# Fitting a helical minibinder to a phage tail assembly protein

A protein surface rich in methionine, isoleucine and glycine poses an awkward chemical problem. It offers few side chains for hydrogen bonding, its methionines are flexible, and its glycines leave the backbone exposed. The largely helical site considered here, on a phage tail assembly protein from Burkholderiales, mixes all of this with a few charged residues.

Target sequence: MEPITHTLKHPVELKNKDGDVIETITELQLKRFKGADIRAIGNAKSKGEGEMMAVMISRSAGIPPSTFDQLDGEDVTEVGVLVAGFIGGALQIGVT

The starting design is an 89-residue minibinder that meets the target through helices 1, 3 and 4.

Starting sequence: SSSERRREIREIFNKLAEALKNKSIDEIEEIVREMKENPKTPVSTIFLAMLILFALMAKASPKKRKSLKKLLNELFDLFIEKLEKLENQ

The two are predicted to dock like this:
């Protein structure tokens, strides 16, 4: 399955410890979950609902949690809706 | 197409959000129960409900937030169960 590209409304600047911008993330490539992702999501339950959502989105987008923490709320919501489209094949009329 | 898929998911999200945003905890609990009792409930619908409950928690009073957290955990358990069935198929 080809990943879906989501263009961030609020790009994320990654900085080194001196405060220099070393990369600007302008888009995310969202991928379907593999078994390892499902295991990681299941393990996040004991850490709270915030961690559950962070892990689900971070795994699909292939980003570390520290990058997820910097995403604007508008982008988190939009990515969440797109991730829902990958989960269970909803747009493919099925949970199979 | 990618655009059509996005539109469909957003429509489902908007309908669920409208259905849940002004509901009492008891009404939301009934909706969650219906999702659990219907084995054909799409996994994507369960995830969208989780996303909506998570958003509602951010704006809720401490008492309502605790109740929403409980329901979110129930949806999460159902979500993981359904994902594991898909992986095994």
């Amino acid at each position: 399955m080809e990943p879906i590209t989501h263009t961030l409304k609020h790009p994320v600047e990654l900085k080194n410890k001196d405060g220099d911008v070393i990369e600007t993330i302008t888009e995310l490539q969202l991928k379907r979950f593999k078994g390892a992702d499902i295991r990681a999501i299941g393990n996040a339950k004991s850490k709270g609902e915030g961690e559950m959502m962070a892990v689900m989105i971070s795994r699909s987008a292939g980003i570390p949690p520290s990058t997820f923490d910097q995403l604007d709320g508008e982008d988190v919501t939009e990515v969440g809706v797109l991730v829902a489209g990958f989960i269970g094949g909803a747009l493919q009329i099925g949970v199979t | 197409s990618s655009s059509e898929r996005r539109r469909e998911i957003r429509e489902i999200f908007n309908k669920l959000a409208e259905a849940l945003k002004n509901k009492s905890i008891d009404e939301i609990e009934e909706i969650v129960r219906e999702m659990k009792e219907n084995p054909k409930t799409p996994v994507s619908t369960i995830f969208l409900a989780m996303l909506i409950l998570f958003a509602l928690m951010a704006k809720a009073s401490p008492k309502k937030r605790k109740s929403l957290k409980k329901l979110l955990n129930e949806l999460f358990d159902l979500f993981i169960e359904k994902l594991e069935k898909l992986e095994n198929q």

None of these binders has been made or tested, so every structure and binding effect is a prediction. Each trial mutates the current lead, the best design so far, and is compared with it. Mutations always refer to the binder.

## Trial 1: L51F and L72F

The binder's Leu51, in helix 3, rests on the target's Met53 and Gly80, while Leu72, in helix 4, touches Glu49. With both changed to phenylalanine, predicted affinity rises sharply, and the variant becomes the current lead.

Phe51 adds the target's Val76 and Thr77 to its contacts, and Phe72 adds Met52 and Met53. The rings probably cover nonpolar surface that leucine cannot reach, though their separate contributions are unknown.

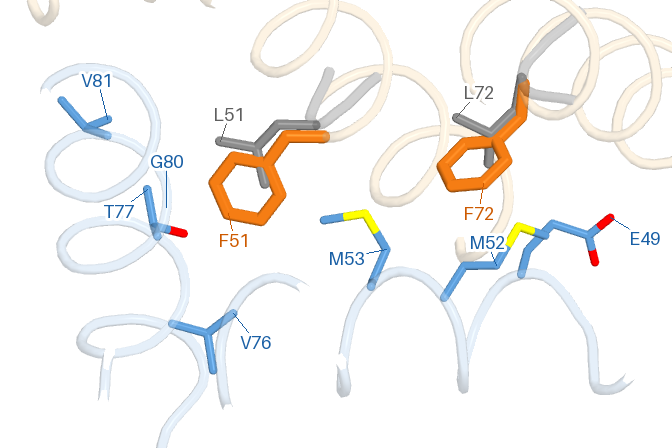
L51F and L72F near the target's Met52, Met53, Val76 and Thr77, with old side chains gray, new ones orange and target residues blue. Dashes in these pictures mark polar contacts in a single prediction; only those that persist from model to model count as bonds in the text.

## Trial 2: R10M and F72W

Arg10, in binder helix 1, forms a salt bridge with the target's Glu78 and touches Val81. Phe72 lies against Glu49, Met52 and Met53. The mutations are likely to be very detrimental to binding.

Met10 keeps Val81 but gives up the salt bridge. Trp72 finds no new partners, and several helix 3 contacts disappear, so both lost charge pairing and extra bulk may matter.

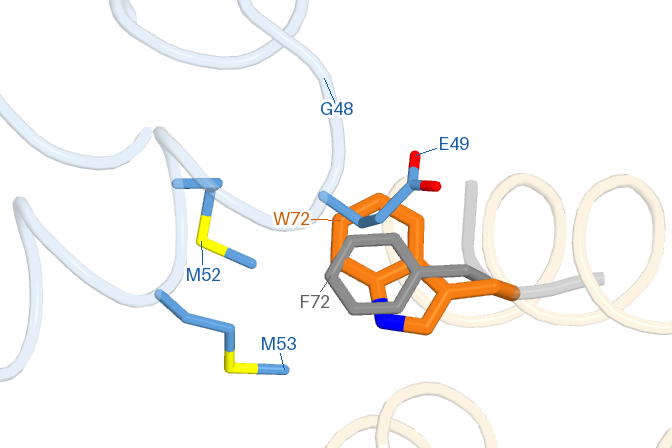
F72W beside the target's Glu49, Met52 and Met53.

## Trial 3: F54L and L83F

Phe54, in binder helix 3, covers the target's Glu49, Gly50 and Met53, and Leu83, in helix 4, meets Phe33 and Ile38. In simulations, exchanging these residue types makes predicted binding far less favorable.

No reliable bound arrangement emerges, so there are no contacts to show which mutation is responsible.

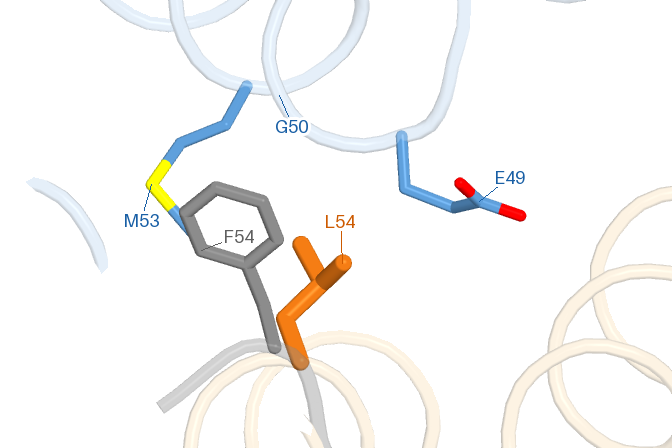
F54L with the target's Glu49, Gly50 and Met53.

## Trial 4: F76D and L86A

In binder helix 4, Phe76 nestles among the target's Ile41, Gly42, Lys45, Met52 and Met56, whereas Leu86 has no steady partner. The variant's predicted binding falls far short of the current lead's.

Its position on the target is uncertain. Aspartate is the likelier cause, since it replaces a broad ring with a small charge that is costly to bury.

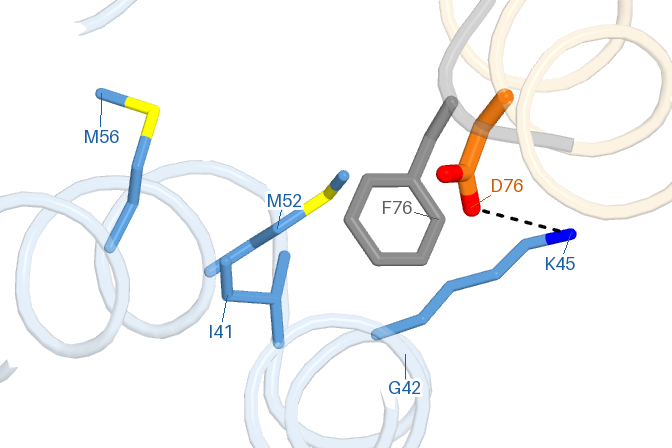
F76D among the target's Ile41, Gly42, Lys45, Met52 and Met56.

## Trial 5: R6M and M57I

Arg6, in binder helix 1, leans on the target's Leu82, and Met57, in helix 3, touches Glu49. Together the mutations help predicted binding, and both carry forward.

Met6 spreads across the target's Val81, Leu82 and Gly85, while Ile57 only grazes Glu49. An uncharged, flexible chain plausibly suits that greasy patch better than arginine, although R6M is not tried alone.

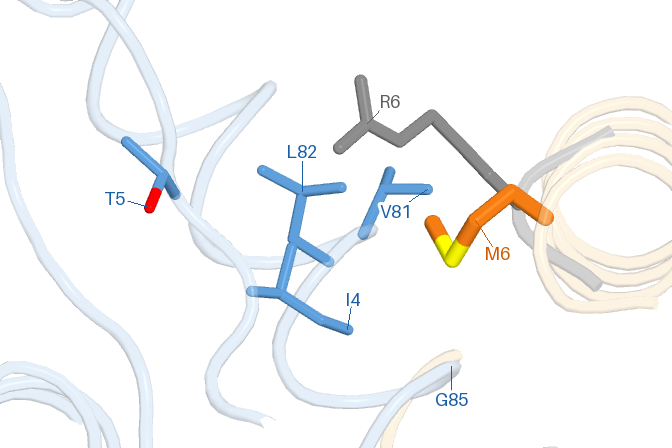
R6M beside the target's Val81, Leu82 and Gly85.

## Trial 6: F13M, F51E and F54L

The binder's Phe13, in helix 1, touches the target's Val81. Phe51 covers Met53, Val76, Thr77 and Gly80, and Phe54 spans Glu49, Gly50 and Met53. Replacing all three rings lowers predicted affinity.

Met13 scarcely reaches Val81, and Glu51 retains only Gly80. Leu54 keeps the old ring's partners, so thinner packing at positions 13 and 51 is the more visible explanation.

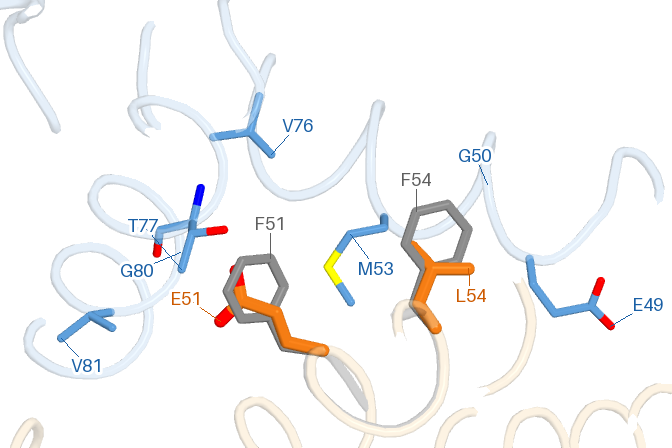
F51E and F54L with the target's Glu49, Gly50, Met53, Val76, Thr77 and Gly80.

## Trial 7: F51M and F79R

Phe51 sits on its patch around the target's Val76, while Phe79, in binder helix 4, contacts Met56 and Ile87. These mutations are expected to harm binding severely.

The complex cannot be modelled with confidence. Arginine would bring a charge between nonpolar residues, and methionine may fill Phe51's space poorly, but neither explanation can be checked.

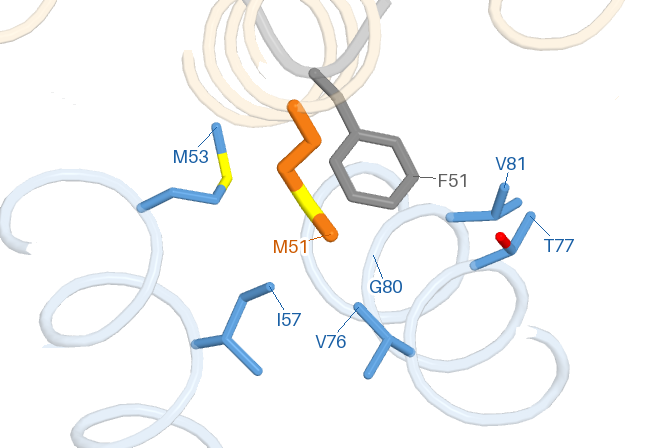
F51M, with the variant laid onto the earlier design's pose, near the target's Met53, Val76, Thr77 and Gly80.

## Trial 8: R5H and K69R

Arg5, in binder helix 1, touches the target's Gly88, and Lys69, in helix 4, lies against Glu49. The variant is predicted to bind about as favorably as the current lead, which stays in place.

His5 hydrogen-bonds to the backbone of the target's Gly85, and Arg69 forms a salt bridge with Glu49. The binder's Asn73 loses its own hydrogen bond to Glu49, so the gains may be partly an exchange.

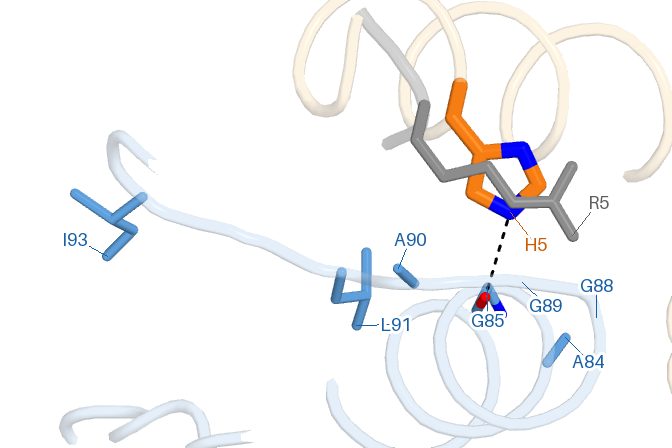
R5H near the target's Gly85 and Gly88.

## Trial 9: I9V and D77Q

Ile9, in binder helix 1, contacts the target's Val81 and Gly85. Asp77, in helix 4, pairs with Lys45. In predicted binding, the variant badly underperforms the current lead.

Val9 trades Val81 for Ala84, and neutral Gln77 has no steady partner. Nearby helix 4 packing also thins, suggesting that the salt bridge helps seat this helix, though the shorter valine may contribute.

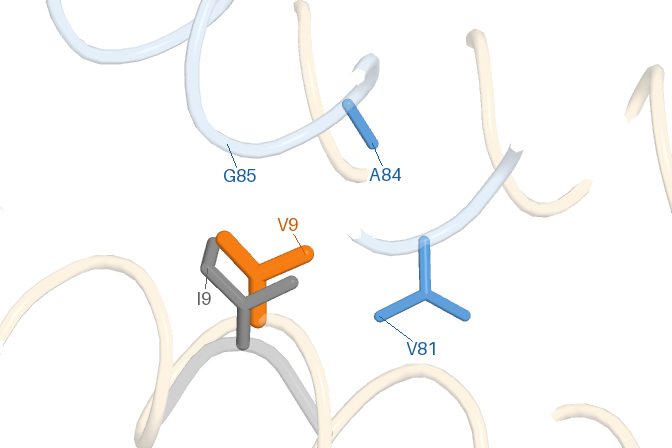
I9V beside the target's Val81, Ala84 and Gly85.

## Trial 10: F54W and I80E

The binder's Phe54 lies over the target's Glu49, Gly50 and Met53, and Ile80, in helix 4, rests on Ile41. This pair hinders modelled binding.

Trp54 reaches the target's Phe68 as well, and Glu80 swaps Ile41 for a salt bridge with Lys45. Exposed ion pairs compete with water, so the new one may not repay the lost nonpolar packing.

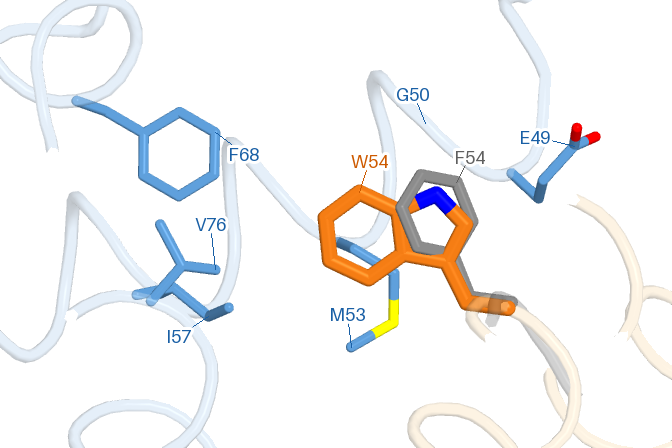
F54W with the target's Glu49, Gly50, Met53 and Phe68.

## Trial 11: I9V and F72Q

The binder's Ile9 touches the target's Val81 and Gly85, while Phe72 spans Glu49, Met52 and Met53. Predicted affinity drops steeply with these mutations.

Val9 now meets Val81 and Leu91. Gln72 loses both methionines, and the binder's Phe76 slips off Met56. Polar glutamine seems a poor cover for this patch, but I9V appears in two much weaker variants and could share the blame.

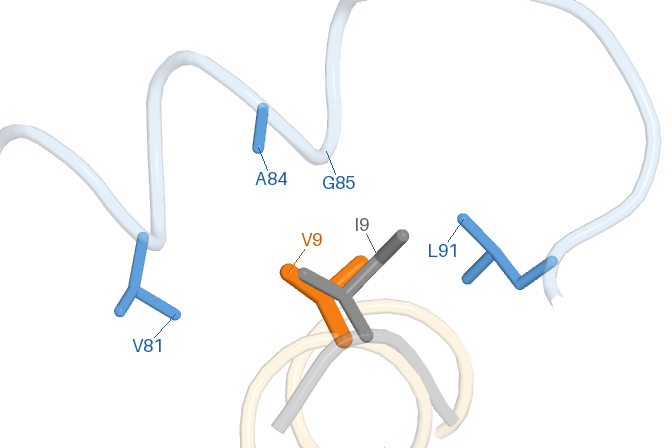
I9V near the target's Val81, Gly85 and Leu91.

## Trial 12: S1P, K69R and E87M

The binder's N-terminal Ser1 has no steady contact, Lys69 touches the target's Glu49, and Glu87, at the end of helix 4, hydrogen-bonds to the backbone of Gly35. The combination is likely beneficial for binding and becomes the current lead.

Pro1 settles on the target's Gly85 and Phe86, Met87 meets Ile38, and Arg69 again bridges to Glu49. Since K69R brought no net gain alongside R5H, the new nonpolar contacts at the binder's ends are the likelier source.

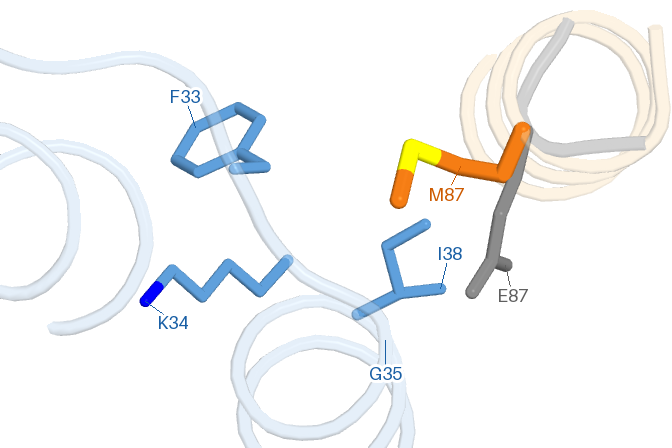
E87M near the target's Gly35 and Ile38.

## Trial 13: M50D and F72Y

Met50, in binder helix 3, touches the target's Met56, and Phe72 covers Glu49, Met52 and Met53. The variant is computed to bind much less favorably than the current lead.

Tyr72 keeps those partners and adds a hydrogen bond to the backbone of Glu49. Asp50 loses Met56 and only brushes Met53. A carboxylate beside the methionines is the more obvious liability, leaving tyrosine's own effect unresolved.

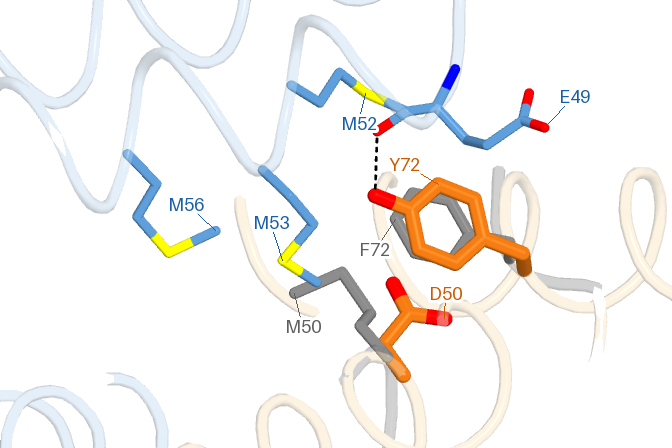
F72Y and M50D with the target's Glu49, Met52, Met53 and Met56.

## Trial 14: L48Y and M50W

In binder helix 3, Leu48 contacts the target's Ala84 and Met50 contacts Met56. The variant's computed binding trails the current lead's by a wide margin.

Tyr48 stays on Ala84, and Trp50 adds Met52 and Met53. However, the binder shifts, and its N-terminal end loses contacts with the target's Val81 and Gly85. The larger rings may not fit without displacing it.

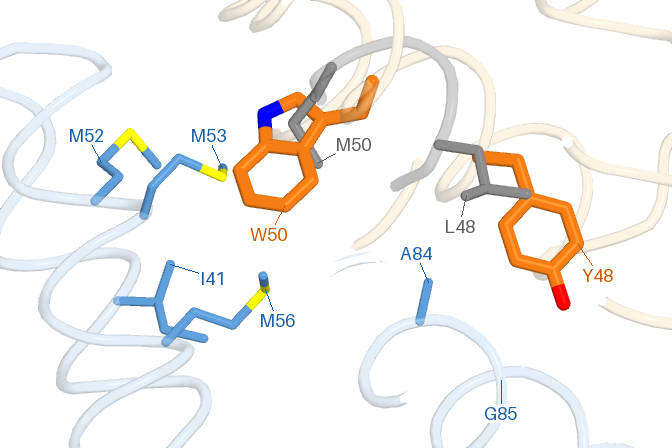
M50W and L48Y near the target's Met52, Met53, Met56 and Ala84.

## Trial 15: F72W and L86M

The binder's Phe72 sits on the target's Glu49, Met52 and Met53, while Leu86 lacks a steady contact. The mutations strongly hinder predicted binding.

Trp72 adds the target's Met56 and Met86 finds Leu91, but the binder's Ile80 leaves Ile41. Both variants with Trp72 fare poorly, hinting that it is too bulky, although each carries a second mutation.

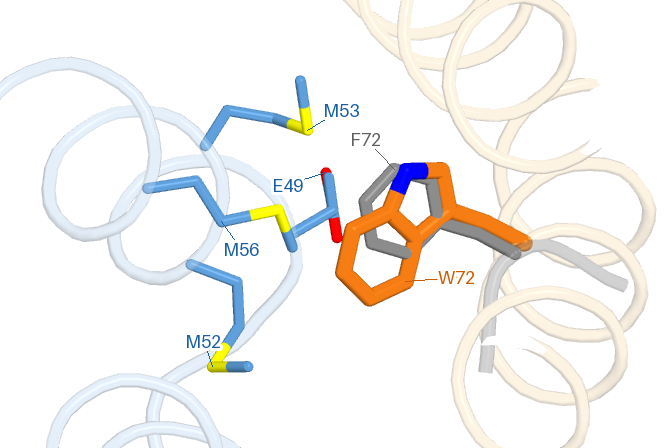
F72W beside the target's Glu49, Met52, Met53 and Met56.

## Trial 16: E8Q and L48M

Glu8, in binder helix 1, has no steady target partner, and Leu48 rests on the target's Ala84. The variant's predicted affinity decreases greatly.

Gln8 remains unengaged and Met48 still touches Ala84. The binder's Pro1, Arg5 and Ile9 lose contacts around the target's Ala84 to Phe86, but the contacts do not explain why such mild mutations cost so much.

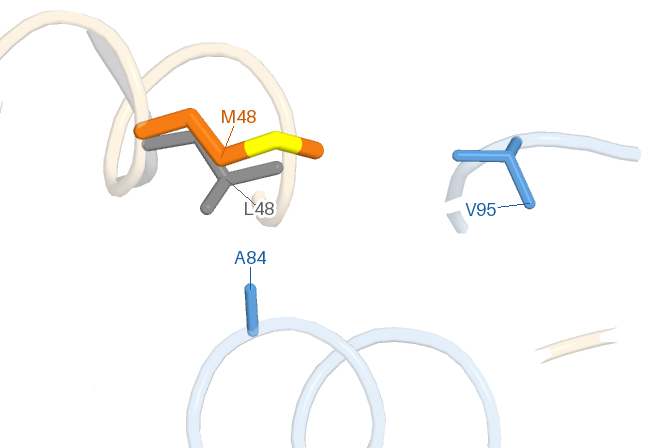
L48M with the target's Ala84 and Val95.

## Trial 17: P1L, P42Y and F54K

The binder's Pro1 lies on the target's Gly85 and Phe86. Pro42, in a binder loop, skims Leu91 and Gln92, and Phe54 covers Glu49, Gly50 and Met53. These mutations are predicted to be highly detrimental to binding.

No convincing complex results. Removing the prolines may loosen the backbone, and lysine cannot supply a ring's flat face, but the effects cannot be separated.

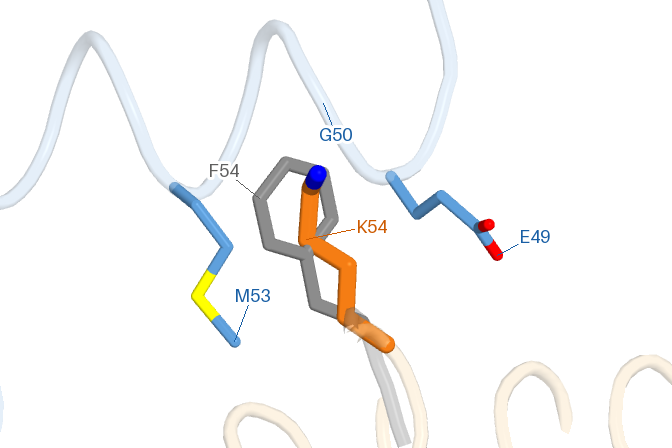
F54K near the target's Glu49, Gly50 and Met53.

## Trial 18: N14K and V43P

Asn14, in binder helix 1, makes no steady target contact, and Val43, at the start of helix 3, touches the target's Ile87. The variant is predicted to bind more favorably and takes over as the current lead.

Lys14 also stays clear of the target. Pro43 keeps Ile87, which the binder's Ser44 now joins. Proline often suits a helix's first turn and may steady this one, though lysine could help indirectly.

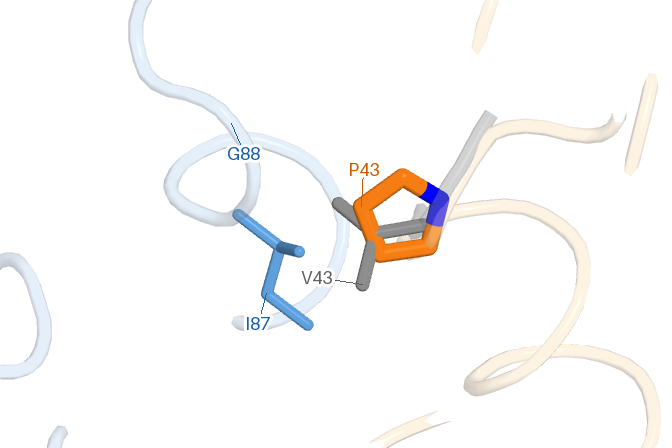
V43P beside the target's Ile87 and Gly88.

## The resulting design

The best design overall comes from trial 18 and carries S1P, R6M, N14K, V43P, L51F, M57I, K69R, L72F and E87M. It is predicted to bind far better than the starting design, with a confidently modelled interface.

Final sequence: PSSERMREIREIFKKLAEALKNKSIDEIEEIVREMKENPKTPPSTIFLAMFILFALIAKASPKKRKSLRKLFNELFDLFIEKLEKLMNQ

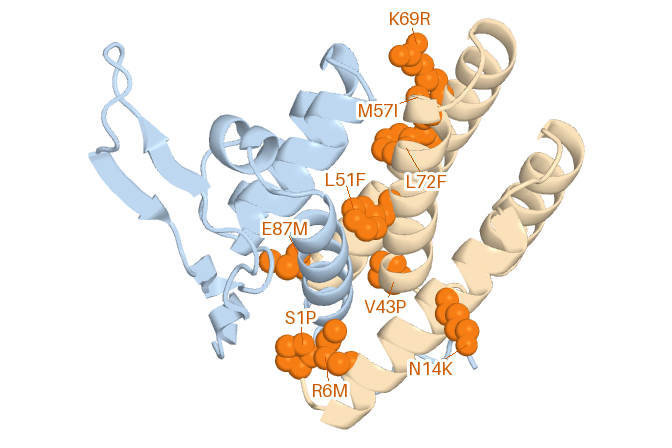
The final complex, with the target pale blue, the binder pale orange and side chains that differ from the start as orange spheres.

## What this target wants from a binder

The predictions favor a phenylalanine-rich center. Binder positions 47, 51, 54, 72, 76 and 79 cover the target's Met52, Met53 and Met56 and the neighboring surface from Val76 to Ile87. Phe47 is never mutated, so its role rests on contacts alone.

Around that center, the favored side chains are mostly nonpolar: Met6, Ile9 and Phe13 along the target's Val81, Leu48 on Ala84, Met50 on Met56, and Ile80, Leu83 and Met87 on Ile38 and Ile41. Proline fits at binder positions 1 and 43. Charges sit at the rim, where the binder's Arg10, Arg69 and Asp77 pair with the target's Glu78, Glu49 and Lys45.

Because mutations come in groups, the warnings apply to patterns more than to single residues. The predictions disfavor putting charges on nonpolar patches, removing the salt bridges at binder positions 10 and 77, and introducing tryptophan at 50, 54 or 72. They favor side chains that fill the available space while leaving neighboring contacts intact.